The target is a DUF6966 domain-containing protein from Alteromonadales, and the sequence shown may be just one domain of it.

Target sequence: MFDDMLSEMIELLKKSGNEHWTNWFQIAYDFNQSGKASESYRKVLGAYGGMGSFNDVFWNLPETEFARLEYLKGEIWNYAKANV

The binder is a nanobody, with this starting sequence: QVQLVESGGGSVQAGGSLRLSCAASGTTRPLQTGGWFRQAPGKEREGVAALSSGFGRIYYADSVKGRFTVSLDNAKNTVYLQMNSLKPEDTALYYCAAKLYFSLRVDLEGVYNYWGQGTQVTVSA

Folding the sequences together gives this model.
């Protein structure tokens, strides 16, 4: 589910030490938990952009967790884009 | 949803060439990252070649450098693998993998959201 994927990605973001994107997706998660699904999807999609965006980050994580975060990044975008 | 269909596999003599294609359907968005993995009998699946647009991230396994070329055609939403100077050691089931977004670690299996069913490549001595 979308909220489960967000929660898992947020934990990986916390472990990576990236406070900016952790806080960003925490806001999206809080929208979802408050029944504000459209606001959640729009907040998520706002992270996906050009240079300097969520897509342009090399995560400080071991290989398996790096790959898991990148996988969740793809799945979360797919879900938000399909439902926005 | 997104489906990946490989084609172009087959049998060839050593020294020959094959071109694998992997066409994506079920999406209007261009693939940003795509690659090829292979599994020989009794071995674990390994990365062969992959690329991600945007930052020019390209990966080749040491065993294929100089012989294989991976490319991505955004207009056709298709990933290609040109395989030249084929050796019997290249015999394997070749899988296409892709994602709609950029990734800095194109060599890691775990980053890919979509996988094909595989196409057999057999190289006889």
């Amino acid at each position: 589910m979308f909220d489960d994927m967000l929660s898992e990605m947020i934990e990986l973001l916390k472990k990576s030490g990236n406070e900016h994107w952790t806080n960003w997706f925490q806001i999206a998660y809080d929208f979802n938990q408050s029944g504000k699904a459209s606001e959640s999807y729009r907040k998520v999609l706002g992270a996906y952009g050009g240079m300097g965006s969520f897509n342009d980050v090399f995560w400080n994580l071991p290989e398996t967790e790096f790959a898991r975060l990148e996988y969740l990044k793809g799945e979360i975008w797919n879900y938000a884009k399909a439902n926005v | 949803q997104v489906q990946l269909v490989e084609s172009g596999g087959g049998s060839v003599q050593a020294g020959g060439s094959l071109r694998l294609s992997c066409a994506a359907s079920g999406t209007t968005r261009p693939l940003q990252t795509g690659g090829w993995f292979r599994q020989a009998p009794g071995k674990e699946r390994e990365g062969v070649a992959a690329l991600s647009s945007g930052f020019g991230r390209i990966y080749y396994a040491d065993s294929v450098k100089g012989r294989f070329t991976v490319s991505l055609d955004n207009a056709k939403n298709t990933v290609y693998l040109q395989m030249n100077s084929l050796k019997p050691e290249d015999t394997a089931l070749y899988y296409c993998a892709a994602k709609l977004y950029f990734s800095l670690r194109v060599d890691l299996e775990g980053v890919y959201n979509y996988w094909g069913q595989g196409t057999q490549v057999t190289v006889s001595a």

The site combines a helical stretch of the target, from E63 to K81, with loops carrying Y48, G49 and N55 to F58. The nanobody meets it mainly through CDR3. Numbering runs sequentially along each chain rather than following an antibody scheme. All structures and binding effects here are computed, not measured. Each trial is compared with the baseline, the best design up to that point.

The binder's L104, in CDR3, rests against the target's F58. What does L104F do?

Prediction: Affinity is predicted to rise sharply, and L104F enters the baseline. F104 keeps F58 and also reaches V57, probably because a broad ring covers this hydrophobic loop patch better than leucine. Elsewhere, the binder's K99 settles against E70, its R29 is no longer near the like-charged K81, and its N113 stops packing against Y71.

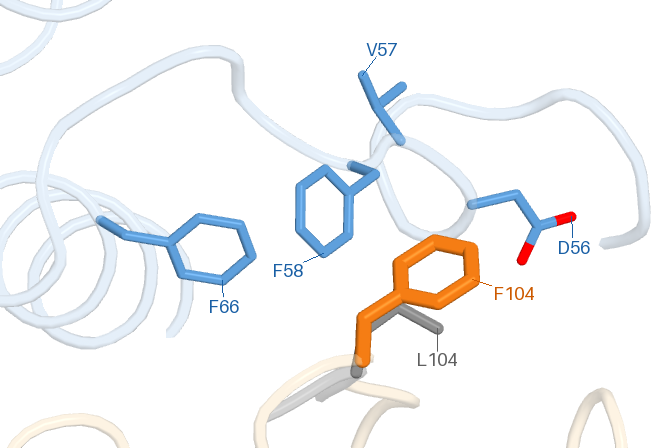
L104F beside the target's V57 and F58, with the old side chain gray, the new one orange and target residues blue. Each close-up shows one of several predicted models, with close polar atoms joined by dashes; some don't hold up in repeat predictions, and the text doesn't count them.

How does S103H fare, given that the binder's S103 hydrogen-bonds to the target's E70?

Prediction: It is strongly disfavored by the calculation, which finds no reliable binding arrangement. Histidine can donate a hydrogen bond too, but its ring may be too bulky to do so from here.

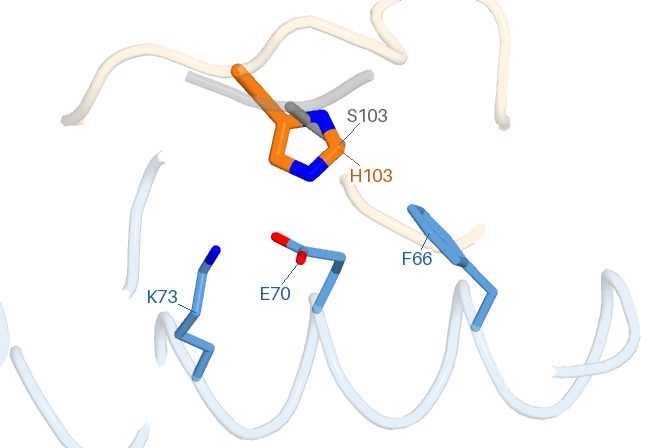
S103H with the target's F66, E70 and K73.

G110, in CDR3, only grazes the target's A67 and Y71. What follows from G110Y?

Prediction: The variant is predicted to bind far more weakly, with no dependable pose. A large ring may crowd the helix, or the binder's loop may need glycine's backbone freedom.

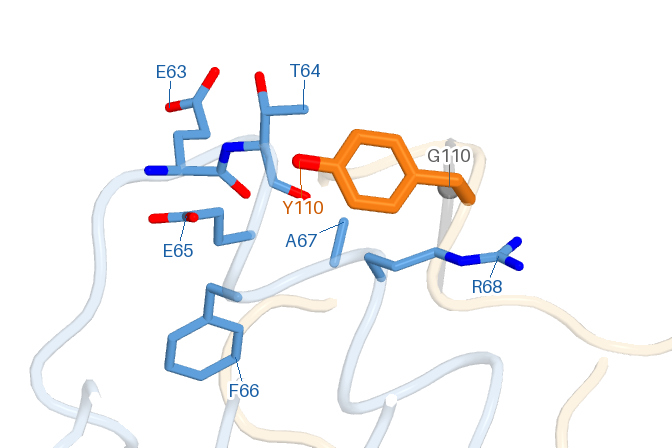
G110Y overlaid on the earlier design's pose, near the target's F66, A67 and R68.

The binder's Y114 forms a hydrogen bond with the target's N78. What is the effect of Y114V?

Prediction: Predicted affinity falls steeply, and the placement becomes uncertain. Valine lacks both the hydroxyl and the ring, which may help support CDR3. Either loss could matter.

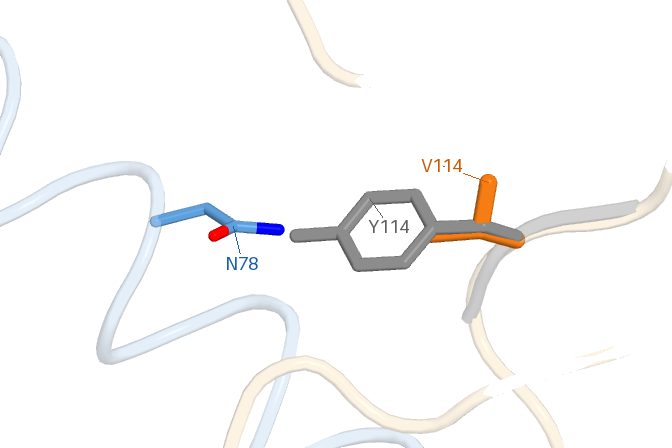
Y114V superimposed on the earlier pose, with the target's N78.

What happens with S103D, another replacement for the serine that bonds to the target's E70?

Prediction: It is predicted to be very damaging, and no convincing complex emerges. Aspartate probably repels E70 and normally has no hydrogen to donate to it.

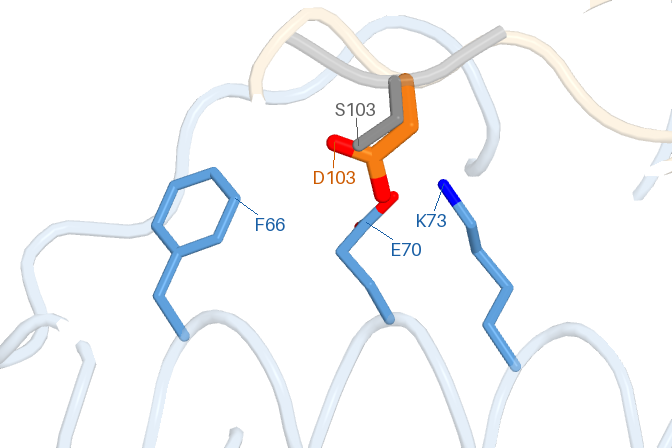
S103D placed on the earlier pose, with the target's F66, E70 and K73.

In CDR3, L100 lies against the target's W77 while Y114 bonds to N78. How does L100I+Y114D compare?

Prediction: The pair badly underperforms in silico and yields no trustworthy pose. The changes cannot be separated here, though the Y114V result casts suspicion on losing the tyrosine.

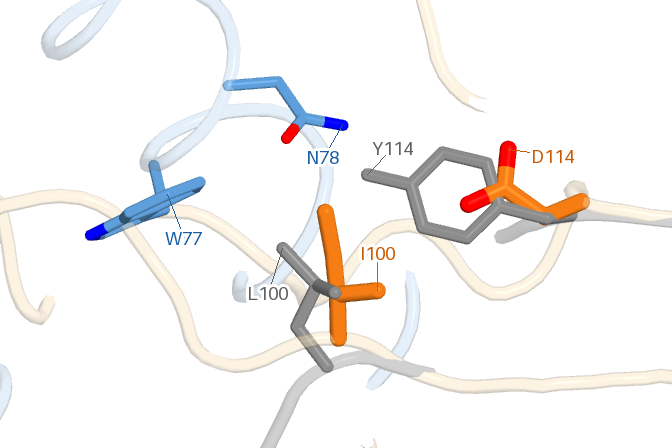
L100I+Y114D overlaid on the earlier pose, with the target's W77 and N78.

The binder's R105 lies along the target's F58, E63 and F66 and forms a salt bridge with E63. What does R105N bring?

Prediction: Much weaker binding is predicted, without a settled pose. Short, neutral asparagine likely sacrifices both the charge pairing and the long side chain that covers the aromatic rings.

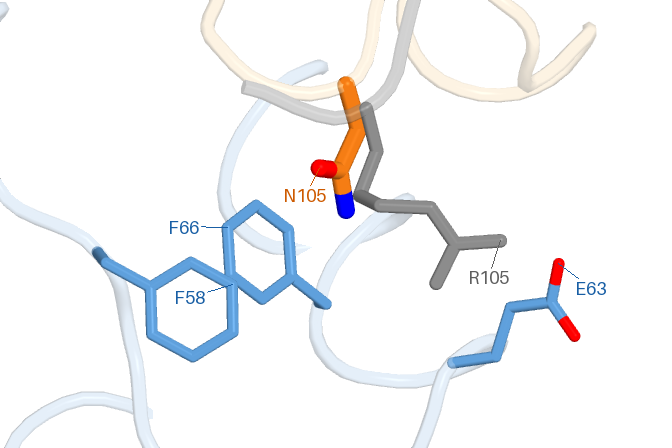
R105N with the target's F58, E63 and F66.

What about L100S+G110T, which alters the binder's contact with W77 and its glycine near the target's A67 and Y71?

Prediction: The calculation heavily disfavors it and cannot place the binder with confidence. Serine offers W77 little hydrophobic surface, and threonine may crowd or stiffen the loop. Either could be responsible.

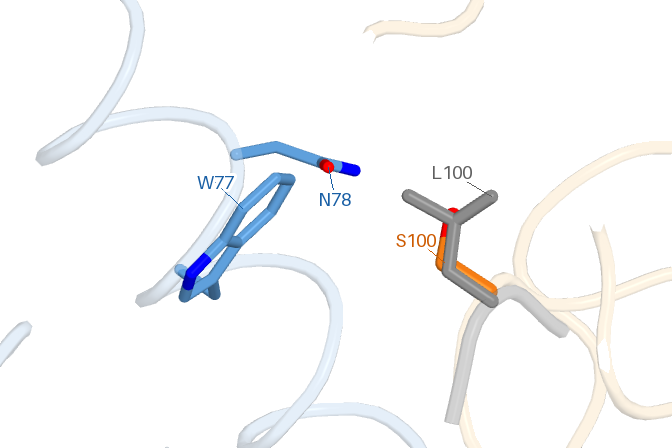
L100S with the target's W77 and N78.

Over in CDR2, the binder's F55 leans on the target's D56. How does F55W turn out?

Prediction: It is predicted to be tolerated, with essentially no change, so the baseline keeps F55. W55 only brushes D56. The backbone of the binder's F102 gains a hydrogen bond to K73, while K99 loses its packing on E70. These shifts may cancel, or position 55 may contribute little.

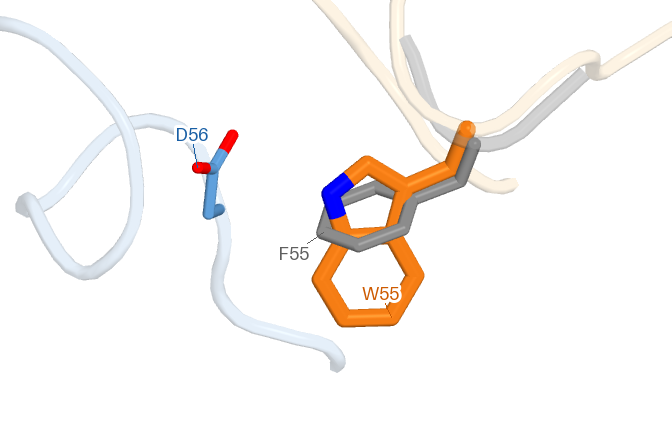
F55W beside the target's D56.

The binder's N113 hydrogen-bonds to the target's E75 and the backbone of Y71, and sits against G74. What comes of N113Y?

Prediction: Predicted affinity drops a long way, and no credible pose is found. Tyrosine is probably too large to reproduce asparagine's bonds so close to the helix.

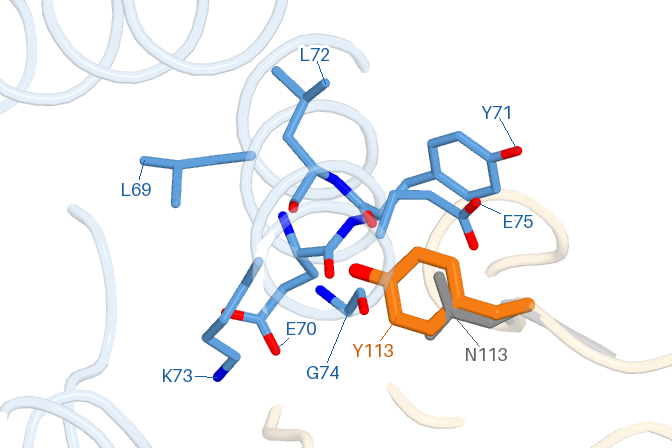
N113Y set on the earlier pose, with the target's Y71, G74 and E75.

R29 in CDR1 and L100 in CDR3 both touch the target's W77. What does R29F+L100I do?

Prediction: It outperforms the baseline in silico, and both changes are carried forward. F29 stays on W77, while I100 contacts G74 and N78 as well as W77. The binder's K99 gains a salt bridge with E70, although its Y101 and Y114 lose hydrogen bonds to W77 and N78, respectively.

Better hydrophobic packing around W77 is a plausible cause, but neither change can be credited alone. In hindsight, Y114D looks the likelier problem in L100I+Y114D, and Y114 seems to matter for more than its hydrogen bond.

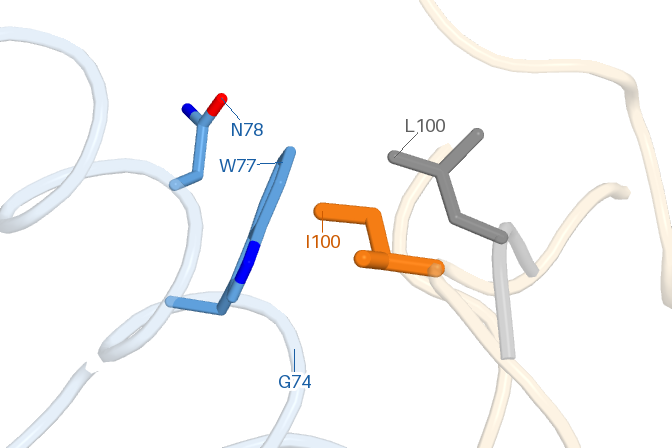
L100I with the target's G74, W77 and N78.

How does S103R+G110K fare, replacing the serine bonded to the target's E70 and the glycine that skims A67 and Y71?

Prediction: It is predicted to be severely damaging, leaving the pose unresolved. Positive charge might seem to suit this glutamate-bearing helix, but both side chains are long, and both positions have already resisted larger residues.

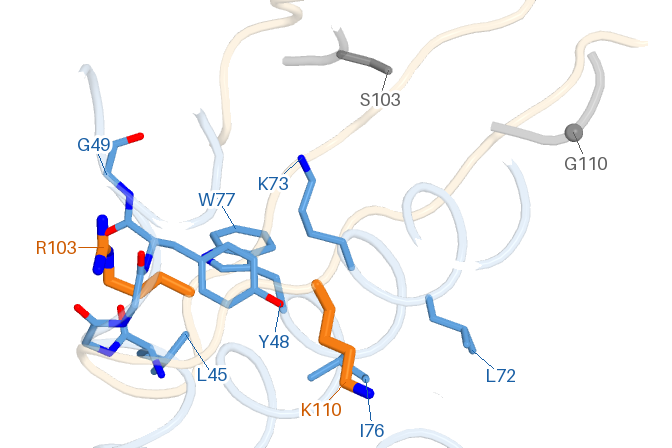
S103R+G110K overlaid on the earlier pose, with target residues including Y48, K73 and W77.

The binder's L108 nestles against the target's E63 and A67. What is the result of L108I?

Prediction: The design is predicted to bind much more weakly. I108 keeps E63 but loses A67, and the binder's R105 stops packing against E63. Isoleucine branches closer to the backbone, which likely spoils the fit despite its equal size.

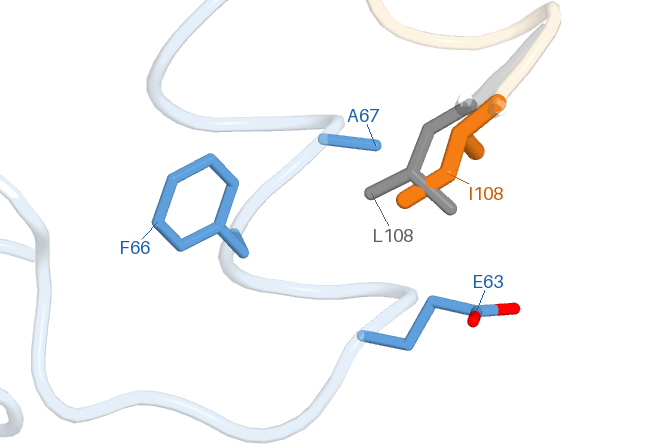
L108I with the target's E63, F66 and A67.

The binder's K99 meets the target's E70 through packing, a salt bridge and a hydrogen bond to its backbone, and lies near the like-charged K73. What does K99D do?

Prediction: It underperforms by a wide margin in silico, with no reliable pose. Any relief near K73 is apparently outweighed by losing the bonds to E70 and setting a negative charge beside it.

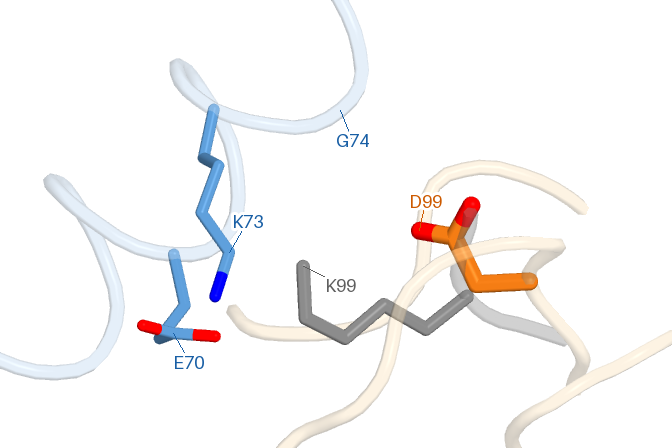
K99D superimposed on the earlier pose, with the target's E70, K73 and G74.

The binder's S103 bonds to E70, and its N113 to E75 and the Y71 backbone. How does S103N+N113S compare?

Prediction: Predicted affinity falls markedly, and the binder shifts. N103 hardly reaches E70, and S113 retains only the bond to E75. The binder's Y101 picks up G74, but I100 leaves it, and K99 loses its packing and salt bridge with E70. These hydrogen bonds seem to need exact side-chain lengths, though the changes' separate effects are unknown.

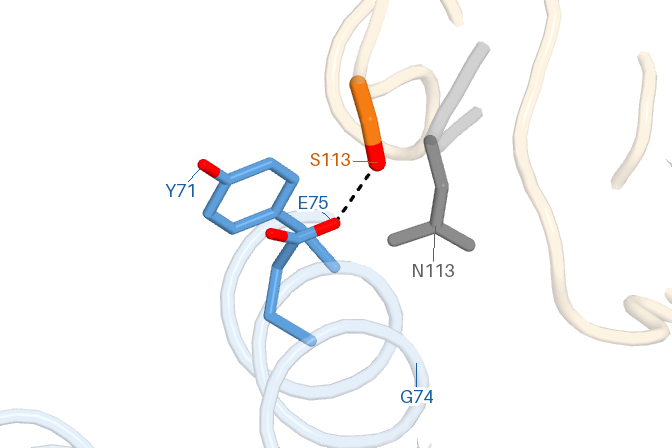
N113S with the target's Y71, G74 and E75.

The binder's Y101 packs against the target's Y48, N55 and W77. What follows from Y101W?

Prediction: It is predicted to be advantageous and joins the baseline. W101 keeps those partners and adds G49, suggesting that the larger ring fills this space more fully. The binder's F29 now touches K81 and its F104 touches D56, although K99 gives up its packing and salt bridge with E70, and I100 loses G74.

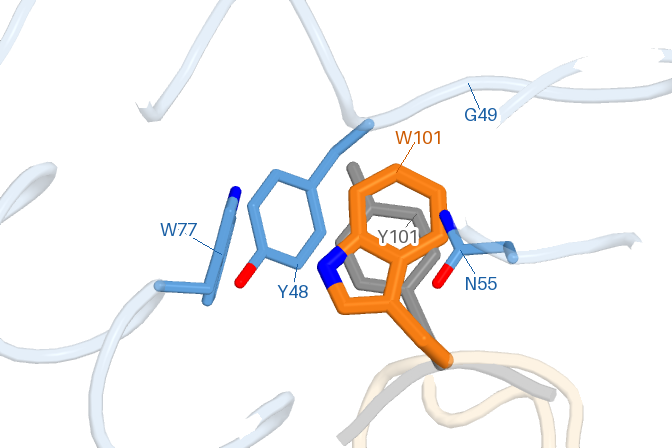
Y101W among the target's Y48, G49, N55 and W77.

The best design overall carries R29F+L100I+Y101W+L104F. It has a confidently modelled interface and is predicted to bind far more tightly than the starting nanobody.

Final sequence: QVQLVESGGGSVQAGGSLRLSCAASGTTFPLQTGGWFRQAPGKEREGVAALSSGFGRIYYADSVKGRFTVSLDNAKNTVYLQMNSLKPEDTALYYCAAKIWFSFRVDLEGVYNYWGQGTQVTVSA

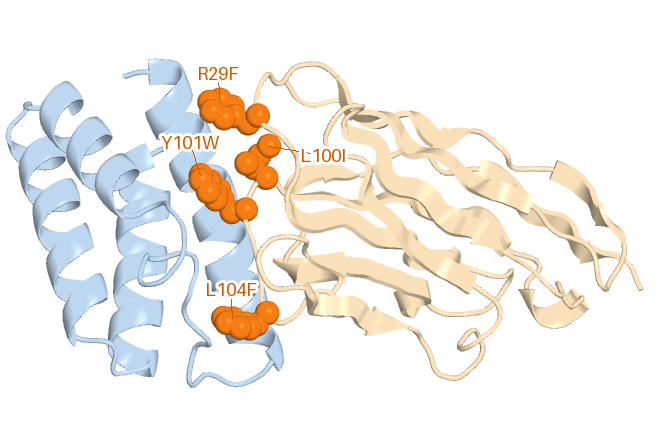
The final complex, with the target pale blue, the binder pale orange and the side chains that differ from the start as orange spheres.

What does this target want from a binder?

The predictions favor large aromatics on the target's loops: F104 over V57 and F58, and W101 among Y48, G49, N55 and W77. They also favor the hydrophobic pair F29 and I100 around W77. Along the helix, they favor keeping the binder's K99 and small S103 at E70, long, positive R105 at E63, leucine at 108 against A67, and compact, polar N113 at Y71 and E75. G110 and Y114 are best retained despite little direct contact in the final model, while position 55 accepts either aromatic tried. The calculations argue against bulk at 103, 110 or 113, negative charge facing E70, and shortening R105 or Y114.